# Antibody Fv variants against an archaeal L7Ae-family protein

The target was a ribosomal L7Ae/L30e/S12e/Gadd45 family protein from a Candidatus Woesearchaeota archaeon.

Target sequence: MEKLKQDLLESSEKLVFGTERNLKLLKDDRIKRIYITSNCIDTIKEEIKRYALHNGKTEIVELNATNSETGLICKKPFSISVIGLIK

Starting Fv, numbered sequentially within each chain: VH: QVQLVQSGAEVKKPGASVKVSCRASGYSFTDDTLSWVRQAPGQGLEWMGWITPSGGYTDYSQKLQGRVTMTTDTSTNTVYMELRTLQSDDTAVYYCARMPESPDSYDEKYNESVWGQGTTVTVSS VL: DVVMTQSPLSLPVTLGQPASISCRSSQSLVDGQGYTFLNWFQQGPGQSPRRLIYKVSNRDSGVPDRFSGSGSGTDFTLKISRVEAEDVGVYYCMQMSKWPQTFGGGTKVEIK

Computed backbone of the complex, before any changes:
């Protein structure tokens, strides 16, 4: 959570919210760091881990916060299961 | 199937407090943020704040900061809104509401919006 | 706070005819990540509000396809292609793009 709060403060314009957008960017090796919420669907977690391993250097951060808690922390009106920091 | 059921009407004197309950059923209580919205007689809607049921995270409108407290009881799937130091202009119907949003189409599970039936709070001198 | 201005305040409509409601924001509703969270709600007489539209143009579950939303930036529109008797009530726009969430003042739709 502290890494996410730092990215929100320092690199907010590089943050991409949502599973669909992040999976597309991750498949193209355009994600430096990817955050996964505690209640993210297991099949999505495994897909993210698989692409991050293939890419080699993508950092995966598993949050203790749920998708709804993460949304509020990010000051967004939506639940967020996946957050990516683009390269 | 998704329901939000609120506690009954309240009549209060100025200076008192009110605590309105909102019980959720028919969905996973921990997956969404609940909002409180009020409507004074003959007027429009005013957002008061929201709470995450599972983590107890809250965010209140600046106008009400310091007078409002929202809490949860996950054992009963219930959210509470307490408004303190009531004045006559706090007379309103108070709604709890589920208004889910998503960042993209993949995340649009259980995107059904539901409002409680409303709780009339009357503050009279 | 973002001010949401609706027009008209009152909209008498003949059954079966189209209706159009405007909502204008005091600031762009495009957030720092490019999202626009503009909602439309319907409140029938004596009823709780019901969400019709989310994210500018997406109909909520169970909302008839005669309702459509459009717009961008600061100017948004709700259209009813063919007004039915059950559509009477007050319509509100609401933005969730800029904290805090704010509602428009409402548009009362009634049958002539």
């Amino acid at each position: 959570m502290e890494k996410l709060k730092q990215d929100l403060l320092e690199s907010s314009e590089k943050l991409v919210f949502g599973t669909e957008r992040n999976l597309k960017l991750l498949k193209d090796d355009r994600i430096k760091r990817i955050y996964i919420t505690s209640n993210c669907i297991d099949t999505i977690k495994e897909e993210i881990k698989r692409y991050a391993l293939h890419n080699g250097k993508t950092e995966i951060v598993e949050l203790n916060a749920t998708n709804s808690e993460t949304g509020l922390i990010c000051k967004k009106p939506f639940s967020i299961s996946v957050i990516g920091l683009i390269k | 199937q998704v329901q939000l059921v609120q506690s009954g009407a309240e009549v209060k004197k100025p200076g008192a407090s009110v605590k309105v309950s909102c019980r959720a059923s028919g969905y996973s209580f921990t997956d969404d943020t609940l909002s409180w919205v009020r409507q004074a007689p003959g007027q429009g809607l005013e957002w008061m704040g929201w709470i995450t049921p599972s983590g107890g995270y809250t965010d209140y409108s600046q106008k009400l900061q310091g007078r409002v407290t929202m809490t949860t009881d996950t054992s009963t799937n219930t959210v509470y809104m307490e408004l303190r130091t009531l004045q006559s202009d706090d007379t309103a119907v108070y709604y709890c509401a589920r208004m889910p949003e998503s960042p993209d189409s993949y995340d649009e599970k259980y995107n059904e919006s539901v409002w409680g039936q409303g709780t009339t709070v009357t503050v009279s001198s | 706070d973002v001010v949401m201005t609706q027009s008209p305040l009152s909209l008498p409509v003949t059954l079966g005819q189209p209706a159009s409601i405007s909502c204008r924001s005091s600031q762009s509703l495009v957030d720092g990540q490019g999202y626009t969270f503009l909602n439309w709600f319907q409140q029938g007489p004596g009823q709780s509000p019901r969400r019709l539209i989310y994210k500018v143009s997406n109909r909520d579950s169970g909302v008839p396809d005669r309702f459509s939303g459009s717009g961008s930036g600061t100017d948004f529109t709700l259209k009813i292609s063919r007004v039915e008797a059950e559509d009477v009530g007050v319509y509100y726009c609401m933005q969730m793009s800029k904290w805090p969430q704010t509602f428009g003042g409402g548009t009362k739709v009634e049958i002539k």

All structures and binding outcomes were computed, and none was checked by experiment.

## VH T52W + VL Q33E

VH T52W + VL Q33E scored below the starting design, which remained the baseline. VH T52 in CDR-H2 had packed against the target helix at S68, E69 and L72, and VL Q33 in CDR-L1 against target F17. The variant could not be placed reliably on the target. Crowding by tryptophan or a charge beside F17 may have been responsible.

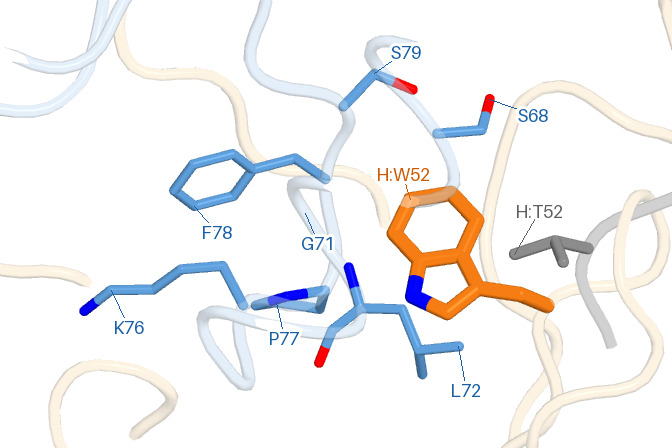
VH T52W near target S68, L72 and P77, with the old side chain gray, the new one orange and target residues blue. In every panel, a dashed line is a polar contact in that particular model; the text goes by what most predictions agree on, which may be fewer bonds.

## VH G55Y

VH G55Y left predicted affinity about the same and was not adopted. Tyrosine packed against target E69, where glycine had made a backbone hydrogen bond, apparently an even trade.

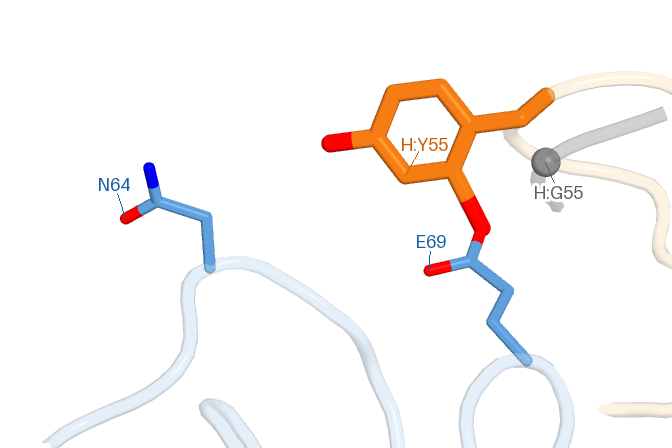
VH G55Y with target N64 and E69.

## VH D104N + VH D107R

VH D104N + VH D107R caused a large predicted loss. In CDR-H3, D104 had hydrogen-bonded to the backbone of target T19 and E20, despite sharing E20's charge, and D107 had bonded to T19. No dependable binding mode emerged. Both aspartates may have been accepting hydrogen bonds at the start of this target helix, a role arginine fills poorly.

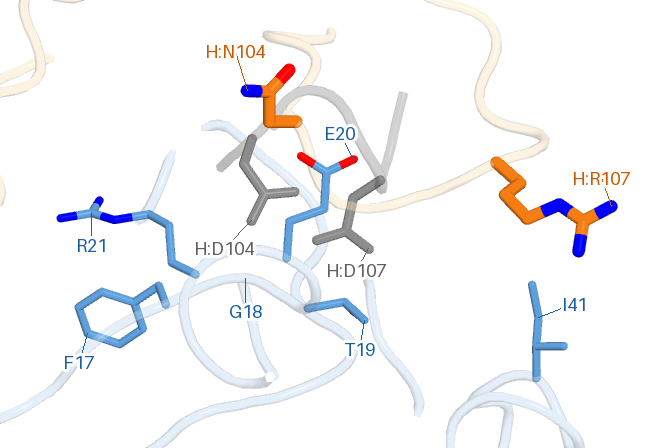
VH D104N + VH D107R with target T19, E20, R21 and I41.

## VH W50F + VH Y57I + VH D104N + VL F37M

With VH W50F + VH Y57I + VH D104N + VL F37M, the modelled interaction became much weaker and the binding position uncertain. VH W50 had covered target L72 and P77, VH Y57 target E69, L72 and I73, and VL F37 target F78. Smaller side chains could have eroded this packing, although D104N, shared with the previous variant, was also a possible cause.

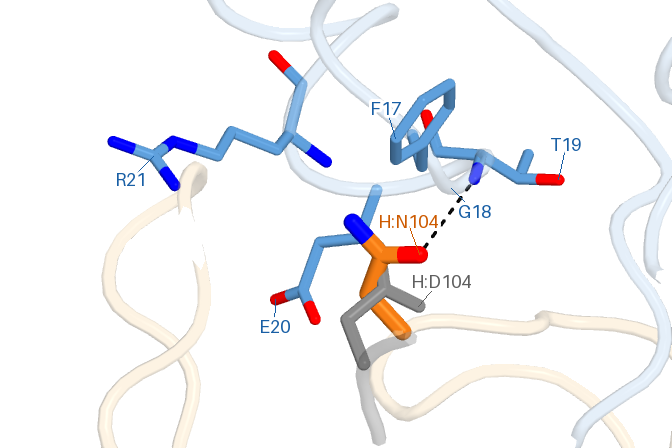
VH D104N with target F17 through R21.

## VL Q33F + VL Y35N

VL Q33F + VL Y35N gave a poorer predicted binder with no well-defined placement. VL Q33 had rested on target F17, while VL Y35 had bonded to the F17 backbone and packed against target R21. Which change mattered was unresolved.

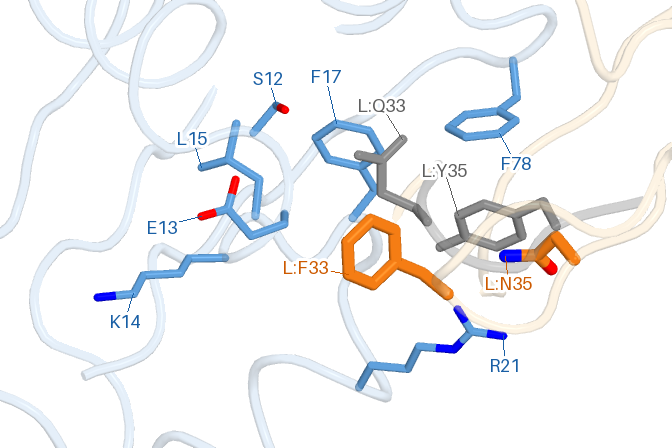
VL Q33F + VL Y35N near target F17, R21 and F78, with the variant laid onto the earlier design's pose.

## VH E101T + VL Y35L

VH E101T + VL Y35L scored level with the baseline and was set aside. Threonine preserved VH E101's packing on target F78. VL L35 lacked the bond to target F17 and only grazed R21, suggesting that the tyrosine was dispensable here.

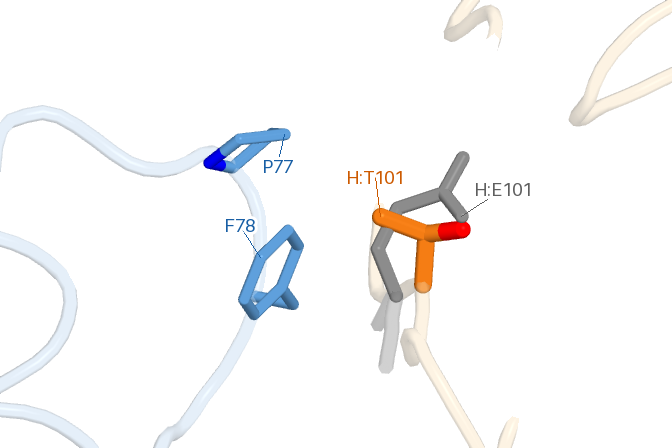
VH E101T with target P77 and F78.

## VH P103I

VH P103I produced a predicted gain and became the baseline. Proline had packed on target G18 and F78. Isoleucine reached F17, F78 and I80 and formed a backbone hydrogen bond with S79. The benefit plausibly came from fuller hydrophobic packing and a backbone NH, which proline lacks. Nearby, VH S102 gained a bond to target S79, and VH D104 shifted from target E20 toward T19 and S81.

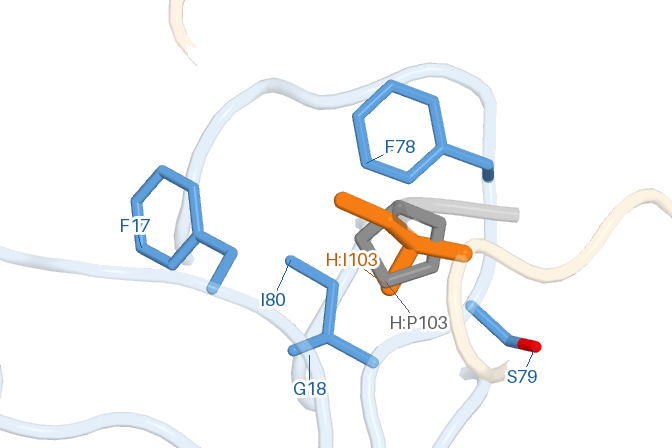
VH P103I with target F17, F78, S79 and I80.

## VH G55K + VH I103L

Predicted affinity was essentially unchanged by VH G55K + VH I103L, so the baseline stood. Lysine added a salt bridge to target E69 and a bond to the N64 backbone. Leucine kept isoleucine's contacts and also met target G18. The two aliphatic residues appeared interchangeable, and the lysine's bonds may merely have offset its loss of hydration.

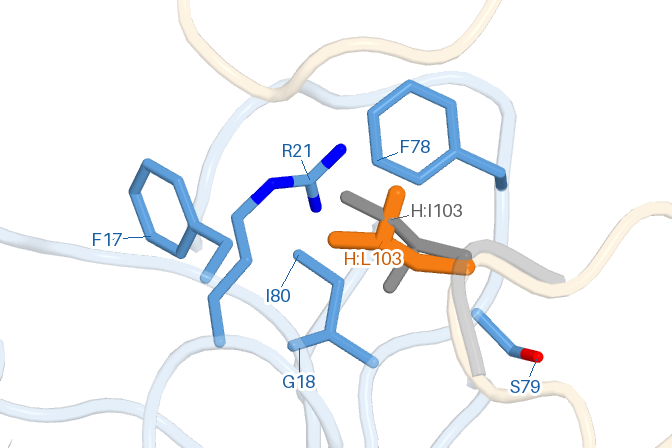
VH I103L with target F17, G18, F78 and I80.

## VH T30H + VH D104H

VH T30H + VH D104H lowered predicted affinity. VH position 30 in CDR-H1 stayed peripheral. VH H104 lost the aspartate's hydrogen bonds to target T19 and S81, and VH E101 lost its backbone bonding to target S79. Disruption of this CDR-H3 network seemed the likelier cause.

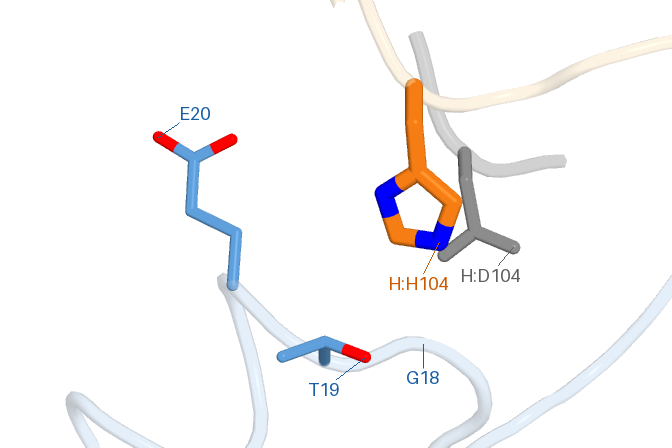
VH D104H with target G18, T19 and E20, with the old binder laid onto the new pose.

## VH P100L + VH D107E

VH P100L + VH D107E strengthened the modelled interaction, and both changes were carried forward. VH P100 had made no persistent contact, whereas leucine packed on target S68, F78 and S79. The longer VH E107 retained the bond to target S81 and also reached N67. Either the added packing or the longer acid could have explained the gain.

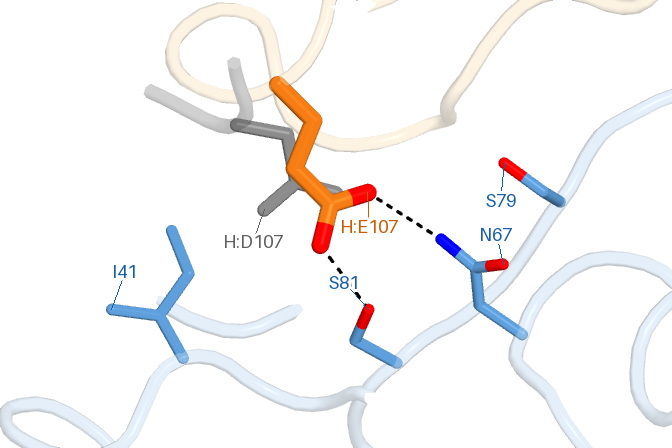
VH D107E with target I41, N67, S79 and S81.

## VH Y57R + VH I103H + VL G34S + VL S97A

VH Y57R + VH I103H + VL G34S + VL S97A scored far below the baseline. VH R57 packed on target L72 and I73, whereas tyrosine had met E69 and I73. VH H103 lost contact with target I80. Both altered VL positions remained marginal, although VL Q33 lost its bonds to the backbone of target L15 and F17. Polar side chains on hydrophobic surfaces offered a plausible but unisolated explanation.

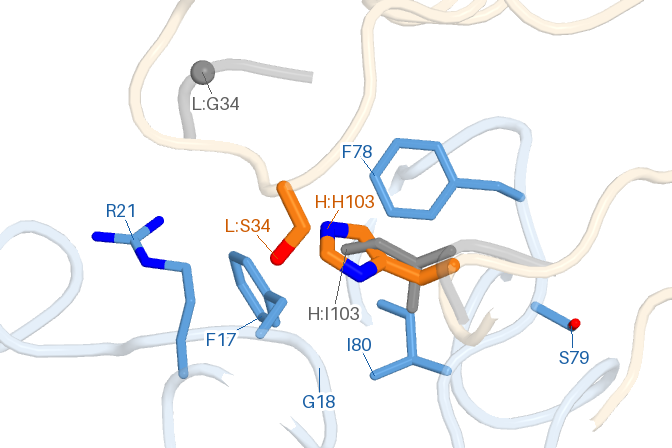
VH I103H + VL G34S with target F17, R21, F78 and I80.

## VL G32N

VL G32N made no appreciable difference to predicted binding and was not retained. Asparagine hydrogen-bonded to target K76, where glycine had made no lasting contact, but a bond to a flexible lysine may be worth little.

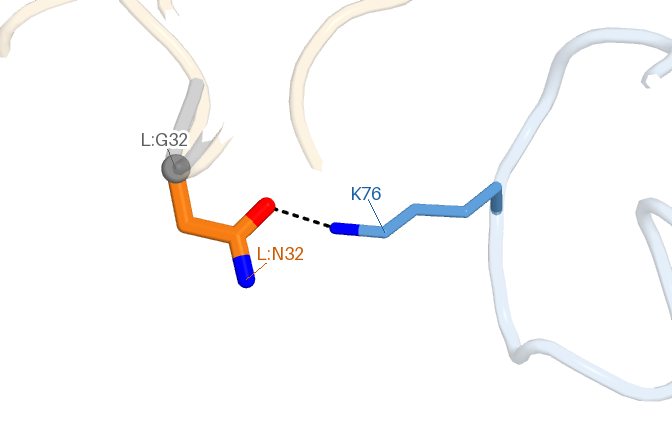
VL G32N with target K76.

## VL G32N + VL W99L

VL G32N + VL W99L was a better predicted binder and became the baseline. VL N32 again bonded to target K76. In CDR-L3, tryptophan had only skimmed target K75 and P77, whereas leucine packed on K75, presumably along its aliphatic stem. VH E101 gained a backbone bond with target P77, while VH I103 lost its bond with S79. Because G32N alone had been neutral, the gain probably came from W99L, independently or together with N32.

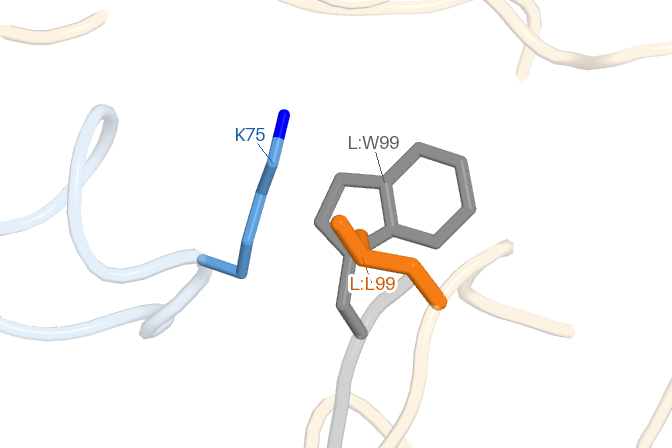
VL W99L with target K75.

## VH T33A + VL L99E

A predicted loss followed VH T33A + VL L99E. VH position 33 touched the target only lightly before and after. VL E99 packed on target P77 instead of K75 and formed no salt bridge, while VH D31 and D32 lost bonds to target N39 and S68, respectively. A nonpolar contact with K75 may have suited this site better than an opposite charge.

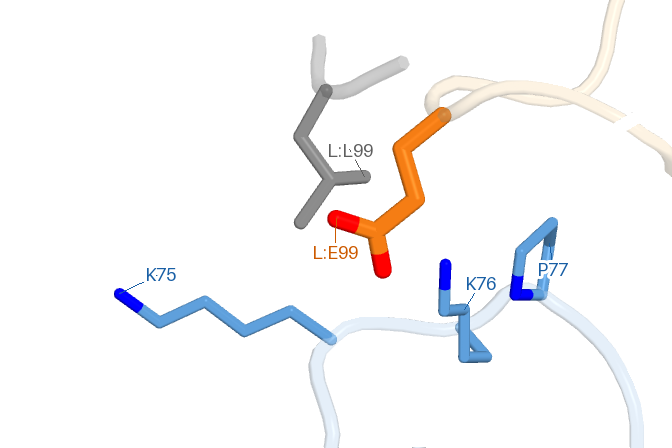
VL L99E with target K75, K76 and P77.

## VH I51F + VH D59G + VH Y106H + VL M96R

VH I51F + VH D59G + VH Y106H + VL M96R raised predicted affinity, and all were kept. VH F51 remained marginal at target L72, and VH G59 gave up the salt bridge to target K75. VH H106 still packed on target T19, I41 and I44 but lost the hydrogen bond to T19. VL R96 packed on target P77, as methionine had. These contacts did not explain the gain, although new contacts from VH Y110 to target N67 and S79 may have contributed.

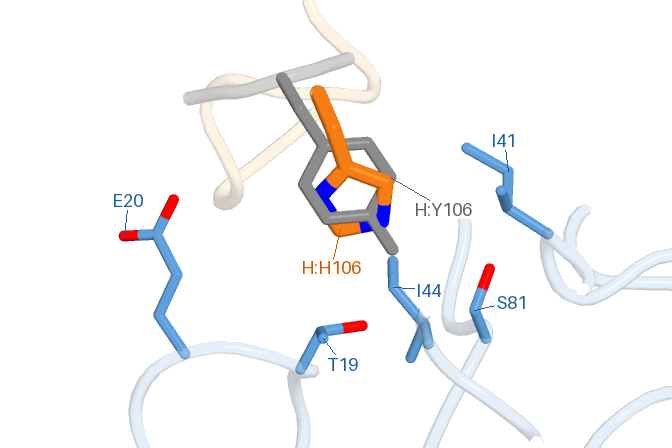
VH Y106H with target T19, I41 and I44.

## VH E101P

VH E101P made the modelled interaction far weaker, leaving no trustworthy complex. The VH E101 backbone had hydrogen-bonded with target P77 and S79. Proline removes the NH and restricts the loop. Since threonine had been tolerated earlier, the backbone probably mattered more than the side chain.

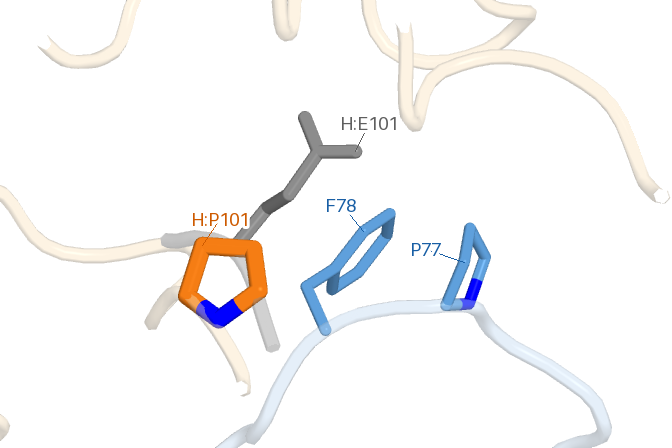
VH E101P with target P77 and F78.

## Final design

The best design carried VH I51F + D59G + P100L + P103I + Y106H + D107E and VL G32N + M96R + W99L. It scored far above the start, with a confidently modelled interface.

Final sequence: VH: QVQLVQSGAEVKKPGASVKVSCRASGYSFTDDTLSWVRQAPGQGLEWMGWFTPSGGYTGYSQKLQGRVTMTTDTSTNTVYMELRTLQSDDTAVYYCARMLESIDSHEEKYNESVWGQGTTVTVSS VL: DVVMTQSPLSLPVTLGQPASISCRSSQSLVDNQGYTFLNWFQQGPGQSPRRLIYKVSNRDSGVPDRFSGSGSGTDFTLKISRVEAEDVGVYYCMQRSKLPQTFGGGTKVEIK

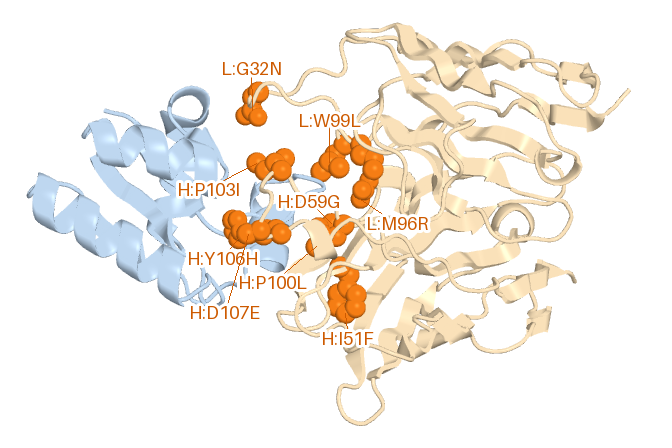
The final complex, with the target pale blue, the binder pale orange and side chains differing from the start as orange spheres.

## What the predictions favored

The predictions favored a CDR-H3 fitted against target P77 to S81, with aliphatic residues at VH 100 and 103 beside F78 and a backbone free to hydrogen-bond at VH 101. Acids appeared to suit VH 104, near target T19 and E20, and VH 107, near S79 and S81, although neither position was changed alone.

Around this core, aromatic VH W50 and Y57 covered target L72 and I73, VL F37 covered P77 and F78, VL Q33 bonded to the L15 and F17 backbone, and leucine was preferred at VL 99 against K75. Extra polar contacts from VH 55 or VL 32 brought no evident predicted benefit in themselves.

The clearest thing to avoid was proline at VH 101. Combined changes also argued, less directly, against replacing VH D104, shrinking the aromatic contacts, or introducing histidine at VH 103 or glutamate at VL 99.